Our target is Salmolysin, a protein from the Rhizobium/Agrobacterium group. The site is almost entirely helical, with hydrophobic side chains set among acidic and basic ones.

Here is the target sequence: MDSGAYLASQLAKGFARSLQQRAARLGFSPGQFPVLLELWAEDGLTQKQLLARVDIEQATMANTLARMARDGLIDRRPHPSDKRAQLIFLTDKAKGMEDDAIEAAREADLALFQGFKSFERELTLEYIRRLLDNAKKL

The binder is a nanobody, and it starts as: QVQLVESGGGLVQPGGRLRLSCAASGFTFSKYNMQWYRQSPGTERELVAAIDAEEDEADYGDSVKGRFTISRDNAKTTVYLEMNSLKPEDTATYYCSATLLAWQYWGRGTQVTVSS

Backbone model:
């Protein structure tokens, strides 16, 4: 049985395991990393803007943000022009860990690509991106 | 704001050479892996060459190996593609790409046409 879905599921678990130990030492969890990535690129986003960029369920995002707030990684501030919205900002703690966290994530990825040449690794990622693009069309 | 701007494309005869440049801004260039892709109308884009961040390890697709050289200059935040012994099948729009984890950025492309 050919099982792209099974292999992809197992691969995702592998990447998460590889990141888990490194992330724990730095003070975040693998599930929080996609949100951190978006906020390091552009701080002061609403939950709606984060949902548009991170493909997860709304309830999962809400729980993730609540945990990040408890972990001292984010703060919420009132939106300057929309009373119904709050802006999500990184704390100094989360800003301070950016370089180390990105390096840890890079090392975690490379552990799964052991034995690949750089072109082979990038081509693998390119094919995965094409699969993800096709998935968005469904 | 991230920008990647390719230049150096043009019309060249078979056997000729060109040097492409990709000027980058808006991100910490030295942390990103850089790539050149190419695409002809009606085909999927093709990864041509890749160069790793900090260690400058480079590797190439089989169709260009030995003819093309990728390099980077972190001080100028620029990636280069030296193209030698150009063939008509190298005709394409060439795009630079920058990757770090989930982030990937693309330039607008520069046209390379190899024709007698």
């Amino acid at each position: 049985m050919d099982s792209g879905a099974y292999l992809a599921s197992q691969l995702a678990k592998g990447f998460a395991r590889s990141l888990q130990q490194r992330a724990a030492r730095l003070g975040f969890s693998p599930g929080q990393f996609p949100v951190l990535l978006e906020l390091w690129a552009e701080d002061g986003l609403t939950q709606k803007q984060l949902l548009a960029r991170v493909d997860i369920e709304q309830a999962t995002m809400a729980n993730t943000l609540a945990r990040m707030a408890r972990d001292g990684l984010i703060d919420r501030r009132p939106h300057p022009s929309d009373k119904r919205a709050q802006l999500i900002f990184l704390t100094d703690k989360a800003k301070g860990m950016e370089d180390d966290a990105i390096e840890a994530a890079r090392e975690a990825d490379l552990a799964l690509f052991q034995g690949f040449k750089s072109f082979e690794r990038e081509l693998t990622l390119e094919y995965i991106r094409r699969l993800l693009d096709n998935a968005k069309k469904l | 704001q991230v920008q990647l701007v390719e230049s150096g494309g043009g019309l060249v005869q078979p056997g000729g050479r060109l040097r492409l440049s990709c000027a980058a801004s808006g991100f910490t260039f030295s942390k990103y892996n850089m790539q050149w892709y190419r695409q002809s109308p009606g085909t999927e884009r093709e990864l041509v060459a890749a160069i790793d961040a900090e260690e400058d390890e480079a590797d190439y697709g089989d169709s260009v190996k030995g003819r093309f050289t990728i390099s980077r200059d972190n001080a100028k935040t620029t990636v280069y593609l030296e193209m030698n012994s150009l063939k008509p099948e190298d005709t394409a729009t060439y795009y630079c790409s920058a990757t770090l984890l989930a982030w990937q950025y693309w330039g607008r492309g520069t046209q390379v046409t190899v024709s007698s």

Residues are numbered sequentially along each chain, without an antibody numbering scheme. Every gain, loss or lack of change I describe is estimated by computation rather than measured, as is every structure.

At the outset, the binder's CDR3 lies against target F33, L37, A41, I102 and A105, while its framework meets target F119, E122, L123 and E126. Each variant is made from, and compared with, the best design so far, which I call the parent.

We begin with L100F in CDR3, which leaves predicted affinity about the same. The leucine touches target I102; the phenylalanine keeps that contact and reaches target R106, as binder L101 now does too. The added contact brings no evident benefit, so the parent stays.

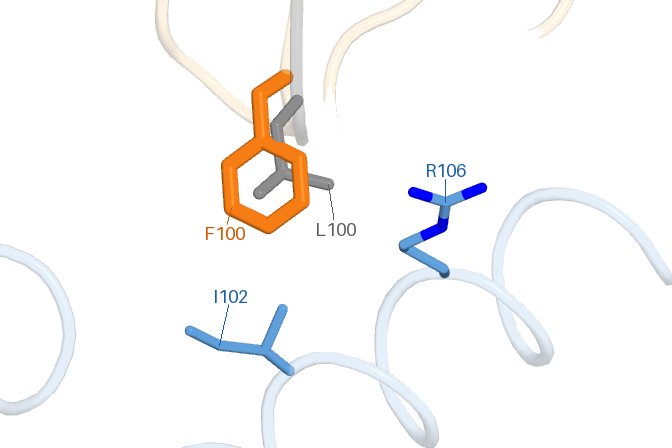
L100F beside target I102 and R106, with the old side chain gray, the new one orange and target residues blue. Dashes in these pictures mark polar contacts in a single prediction; some don't hold up in repeat predictions, and the text doesn't count them.

A102H/W103F, also in CDR3, is predicted to strengthen binding. Where alanine only grazes target L37, histidine rests against it and hydrogen-bonds to target E38. At 103, the smaller ring keeps target L37 and trades A41 and I102 for E38. A polar partner for the glutamate plausibly helps, though neither mutation is tested alone. This variant becomes the parent.

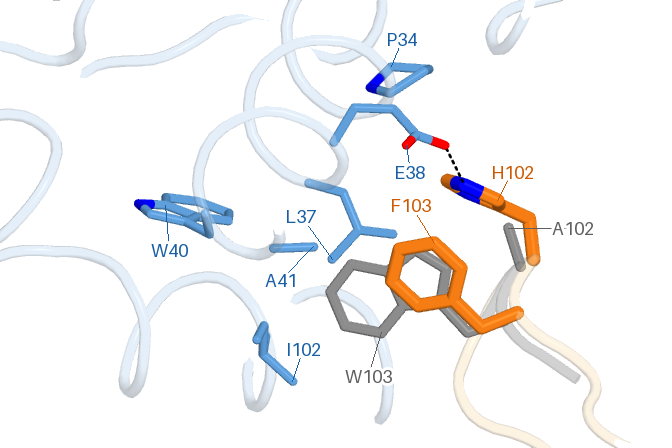
A102H/W103F with target P34, L37, E38, W40, A41 and I102.

Next, N33D/L101V, spanning CDR1 and CDR3, is computed to be unfavorable. Unlike the asparagine, which hardly engages, aspartate forms salt bridges with target R106 and R121, but it also sits near the negative E122. Valine gains target R106 and loses L37, and binder H102 loses its hydrogen bond. Repulsion or poorer hydrophobic coverage may outweigh the new bridges. We keep neither mutation.

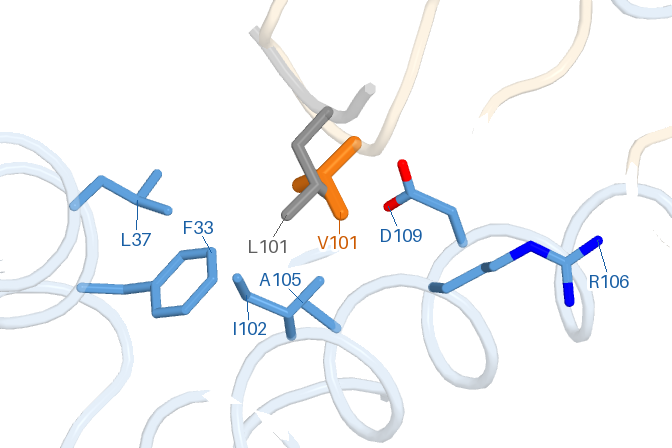
L101V among target F33, L37, I102, A105, R106 and D109.

With L100V in CDR3, predicted affinity decreases sharply. Valine gives up target I102 and finds no lasting partner. Although binder T99 gains a hydrogen bond to target R129, binder K31, D52 and L101 lose their links to target R106, R121 and F33, respectively. Since phenylalanine is tolerated here, I suspect that the short, beta-branched side chain shifts the loop. Leucine stays.

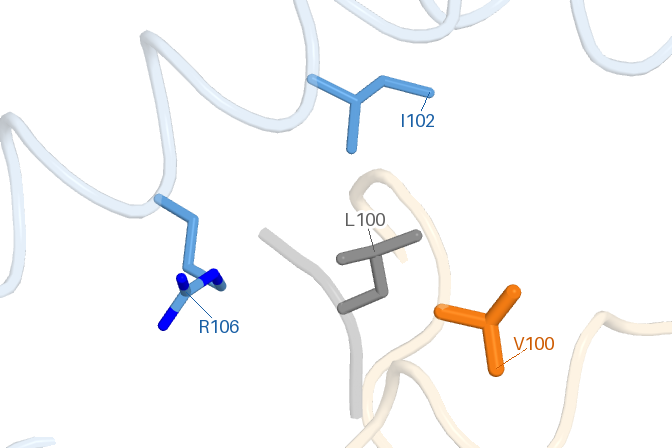
L100V with target I102 and R106.

Moving to CDR2, D52W is disfavored by the calculation. Aspartate makes a salt bridge with target R121, whereas tryptophan lies against target L110, S118 and R121. The extra surface apparently cannot repay the lost charge pairing, and we retain the parent.

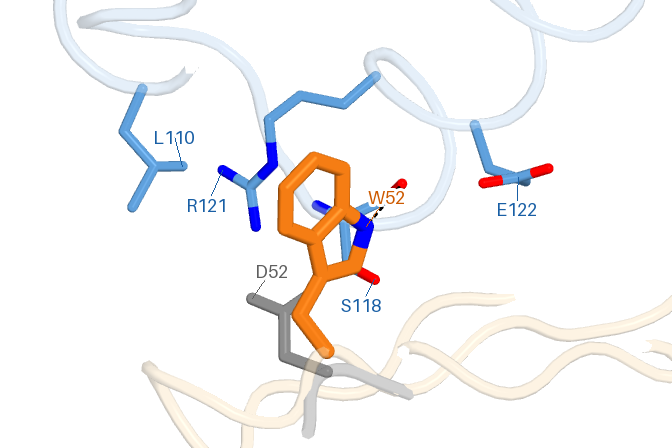
D52W near target L110, S118, R121 and E122.

N33R/T99S, in CDR1 and CDR3, is predicted to weaken binding greatly. Arginine replaces a marginal contact with a salt bridge to target E122, but brings its charge close to target R121. Position 99 is peripheral with either side chain. This mirrors N33D: with opposite charges adjacent on the target, either charge at binder 33 may meet repulsion. The pair is dropped.

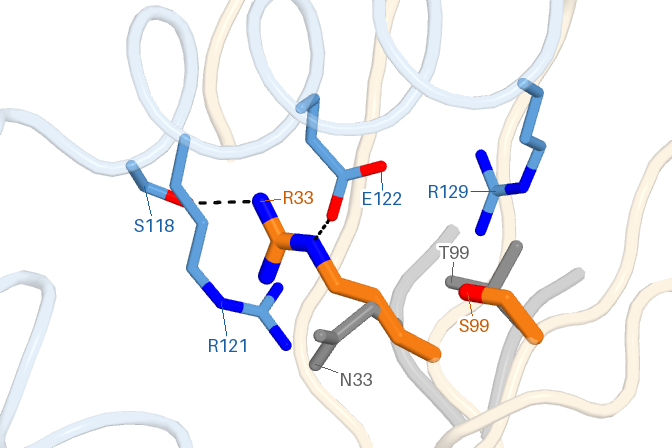
N33R/T99S with target S118, R121, E122 and R129.

Q35R/D52S, in CDR1 and CDR2, is computed to be strongly unfavorable. Glutamine lies against target E122; arginine pairs with that glutamate but approaches the positive target R121 and R129. Serine, meanwhile, abandons the bridge to R121. Either change could be costly, despite a new salt bridge from binder K31 to target E98. Neither carries forward.

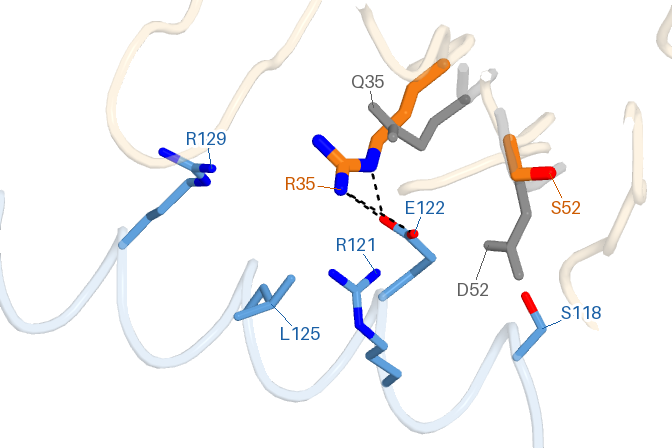
Q35R/D52S with target S118, R121, E122, L125 and R129.

For A58S/D59L in CDR2, predicted affinity decreases steeply. In the parent, alanine just brushes target S118, and aspartate touches target K117 and F119. The variant cannot be placed reliably on the target, so contacts cannot explain the result. The parent stands.

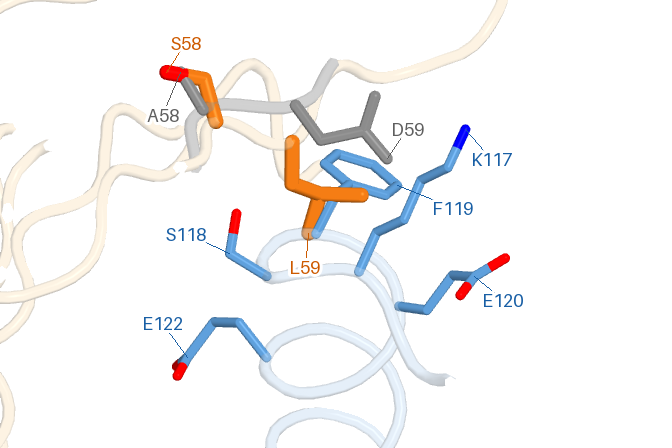
A58S/D59L laid onto the parent's pose, with target K117, S118, F119, E120 and E122.

D59V/L101F, in CDR2 and CDR3, is computed to be roughly neutral. Valine keeps target F119 and exchanges K117 for S118 and E122. Phenylalanine retains the leucine's contacts with target F33, L37 and A105, adding I102 and R106. New polar contacts appear elsewhere, but binder D52 and Q104 release target R121 and R129. Gains and losses may cancel, and the parent is unchanged.

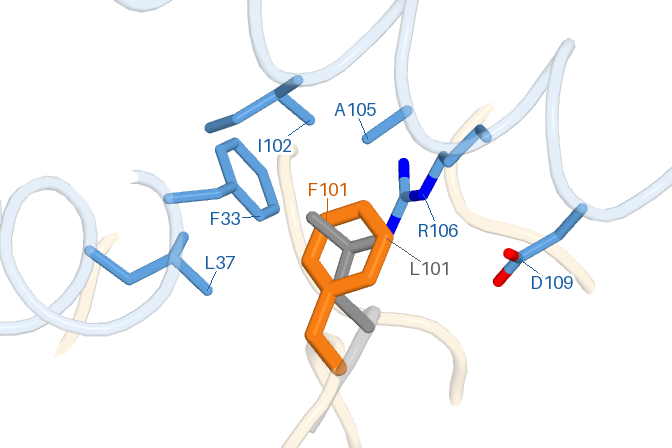
L101F among target F33, L37, I102, A105, R106 and D109.

E57D/F103W, in the same loops, makes little difference to predicted affinity. Either acid at 57 makes a backbone hydrogen bond with target S118. Tryptophan keeps target L37 but not E38, and binder K31 loses its bond to target R106. Position 103 seems to accept either aromatic ring; we continue with the parent.

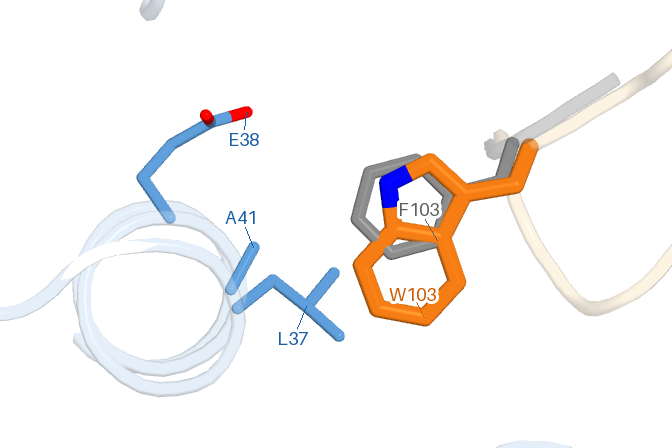
F103W beside target L37, E38 and A41.

D52Q/F103R, again in CDR2 and CDR3, is predicted to weaken binding. Glutamine touches target S118 instead of pairing with R121. Arginine stays against target L37 and hydrogen-bonds to its backbone, but loses the contact with E38. The missing salt bridge would fit the other replacements of binder D52, though losing the ring may also matter. We discard both.

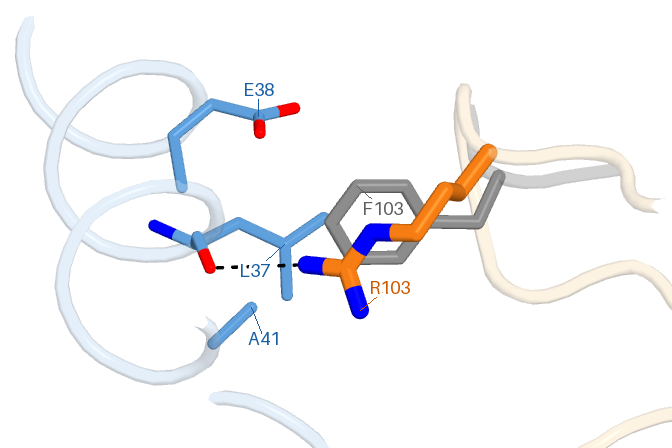
F103R beside target L37, E38 and A41.

The calculation is essentially indifferent to E54Y in CDR2. Glutamate sits near the like-charged target E103, and tyrosine removes that pairing while leaning on target R106. Perhaps water already screens the repulsion. The glutamate remains.

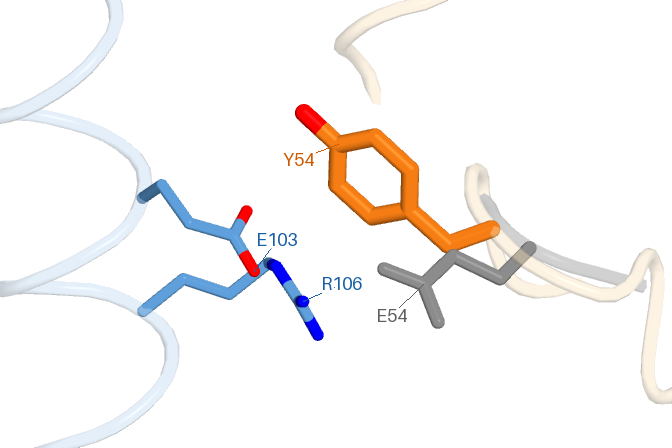
E54Y with target E103 and R106.

In CDR1, K31Y leaves predicted binding about level. Lysine's salt bridge to target D99 becomes a hydrogen bond, the ring lies along target E98, D99 and I102, and the backbone bond to target R106 persists. Added surface may simply offset the lost charge, and the mutation is not adopted.

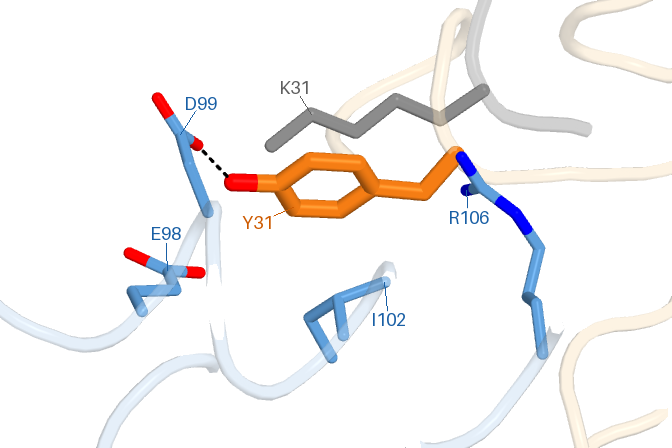
K31Y with target E98, D99, I102 and R106.

K31R/A50M, in CDR1 and CDR2, is favored by the calculation. Arginine keeps the lysine's interactions, adds a salt bridge to target E98 and lies against E98 and I102. Methionine extends the alanine's contact with target E122 to S118 and F119. A broad positive group suits neighboring acids, and a flexible nonpolar chain suits an aromatic neighbor, so either could contribute. This is our new parent.

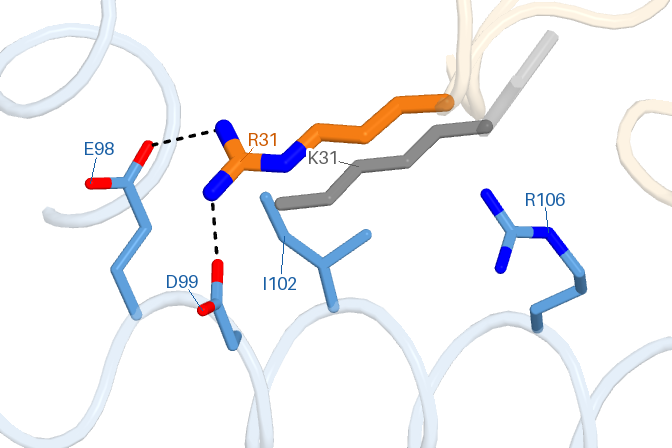
K31R with target E98, D99, I102 and R106.

With L101F alone in CDR3, predicted affinity increases. The ring keeps target F33, L37 and A105 and reaches R106. Around it, binder E54 gains a salt bridge to target R106 and binder H102 settles against target E38, while binder L100 leaves target I102. The larger side chain probably fills this hydrophobic patch better; earlier, D59V or the different parent may have masked that benefit. We keep it.

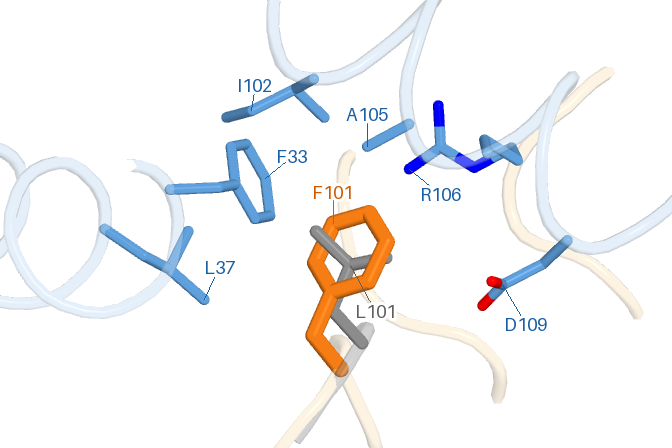
L101F with target F33, L37, I102, A105, R106 and D109.

That makes K31R/A50M/L101F/A102H/W103F the best design overall. It is predicted to bind far more strongly than the start, and its interface is modelled with confidence.

Its sequence is: QVQLVESGGGLVQPGGRLRLSCAASGFTFSRYNMQWYRQSPGTERELVAMIDAEEDEADYGDSVKGRFTISRDNAKTTVYLEMNSLKPEDTATYYCSATLFHFQYWGRGTQVTVSS

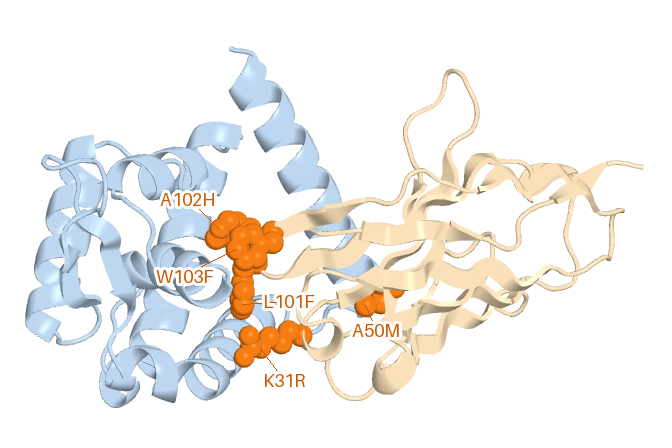
The final complex, with the target pale blue, the binder pale orange and side chains that differ from the start as orange spheres.

So what does this target want from a binder? The predictions favor a ring-rich CDR3 over target F33, L37 and A105: phenylalanine at 101, histidine at 102 to bond with target E38, and an aromatic at 103. They also favor arginine at 31 facing target E98 and D99, together with methionine at 50 beside target F119. Of these mutations, only L101F shows its benefit in isolation. Aspartate at 52, opposite target R121, is worth preserving, since every variant replacing it is disfavored. Binder Y37 and R45 hold target E126, and binder L47 covers target F119 and L123, although those framework positions are never varied.

The predictions argue against valine at binder 100 and, less certainly because other mutations accompany them, against valine at 101, arginine at 103, either charge at 33 and arginine at 35. They also disfavor the A58S/D59L pair. On a surface where acids and bases sit side by side, check a new charge against all its neighbors, because a salt bridge alone does not ensure higher predicted affinity.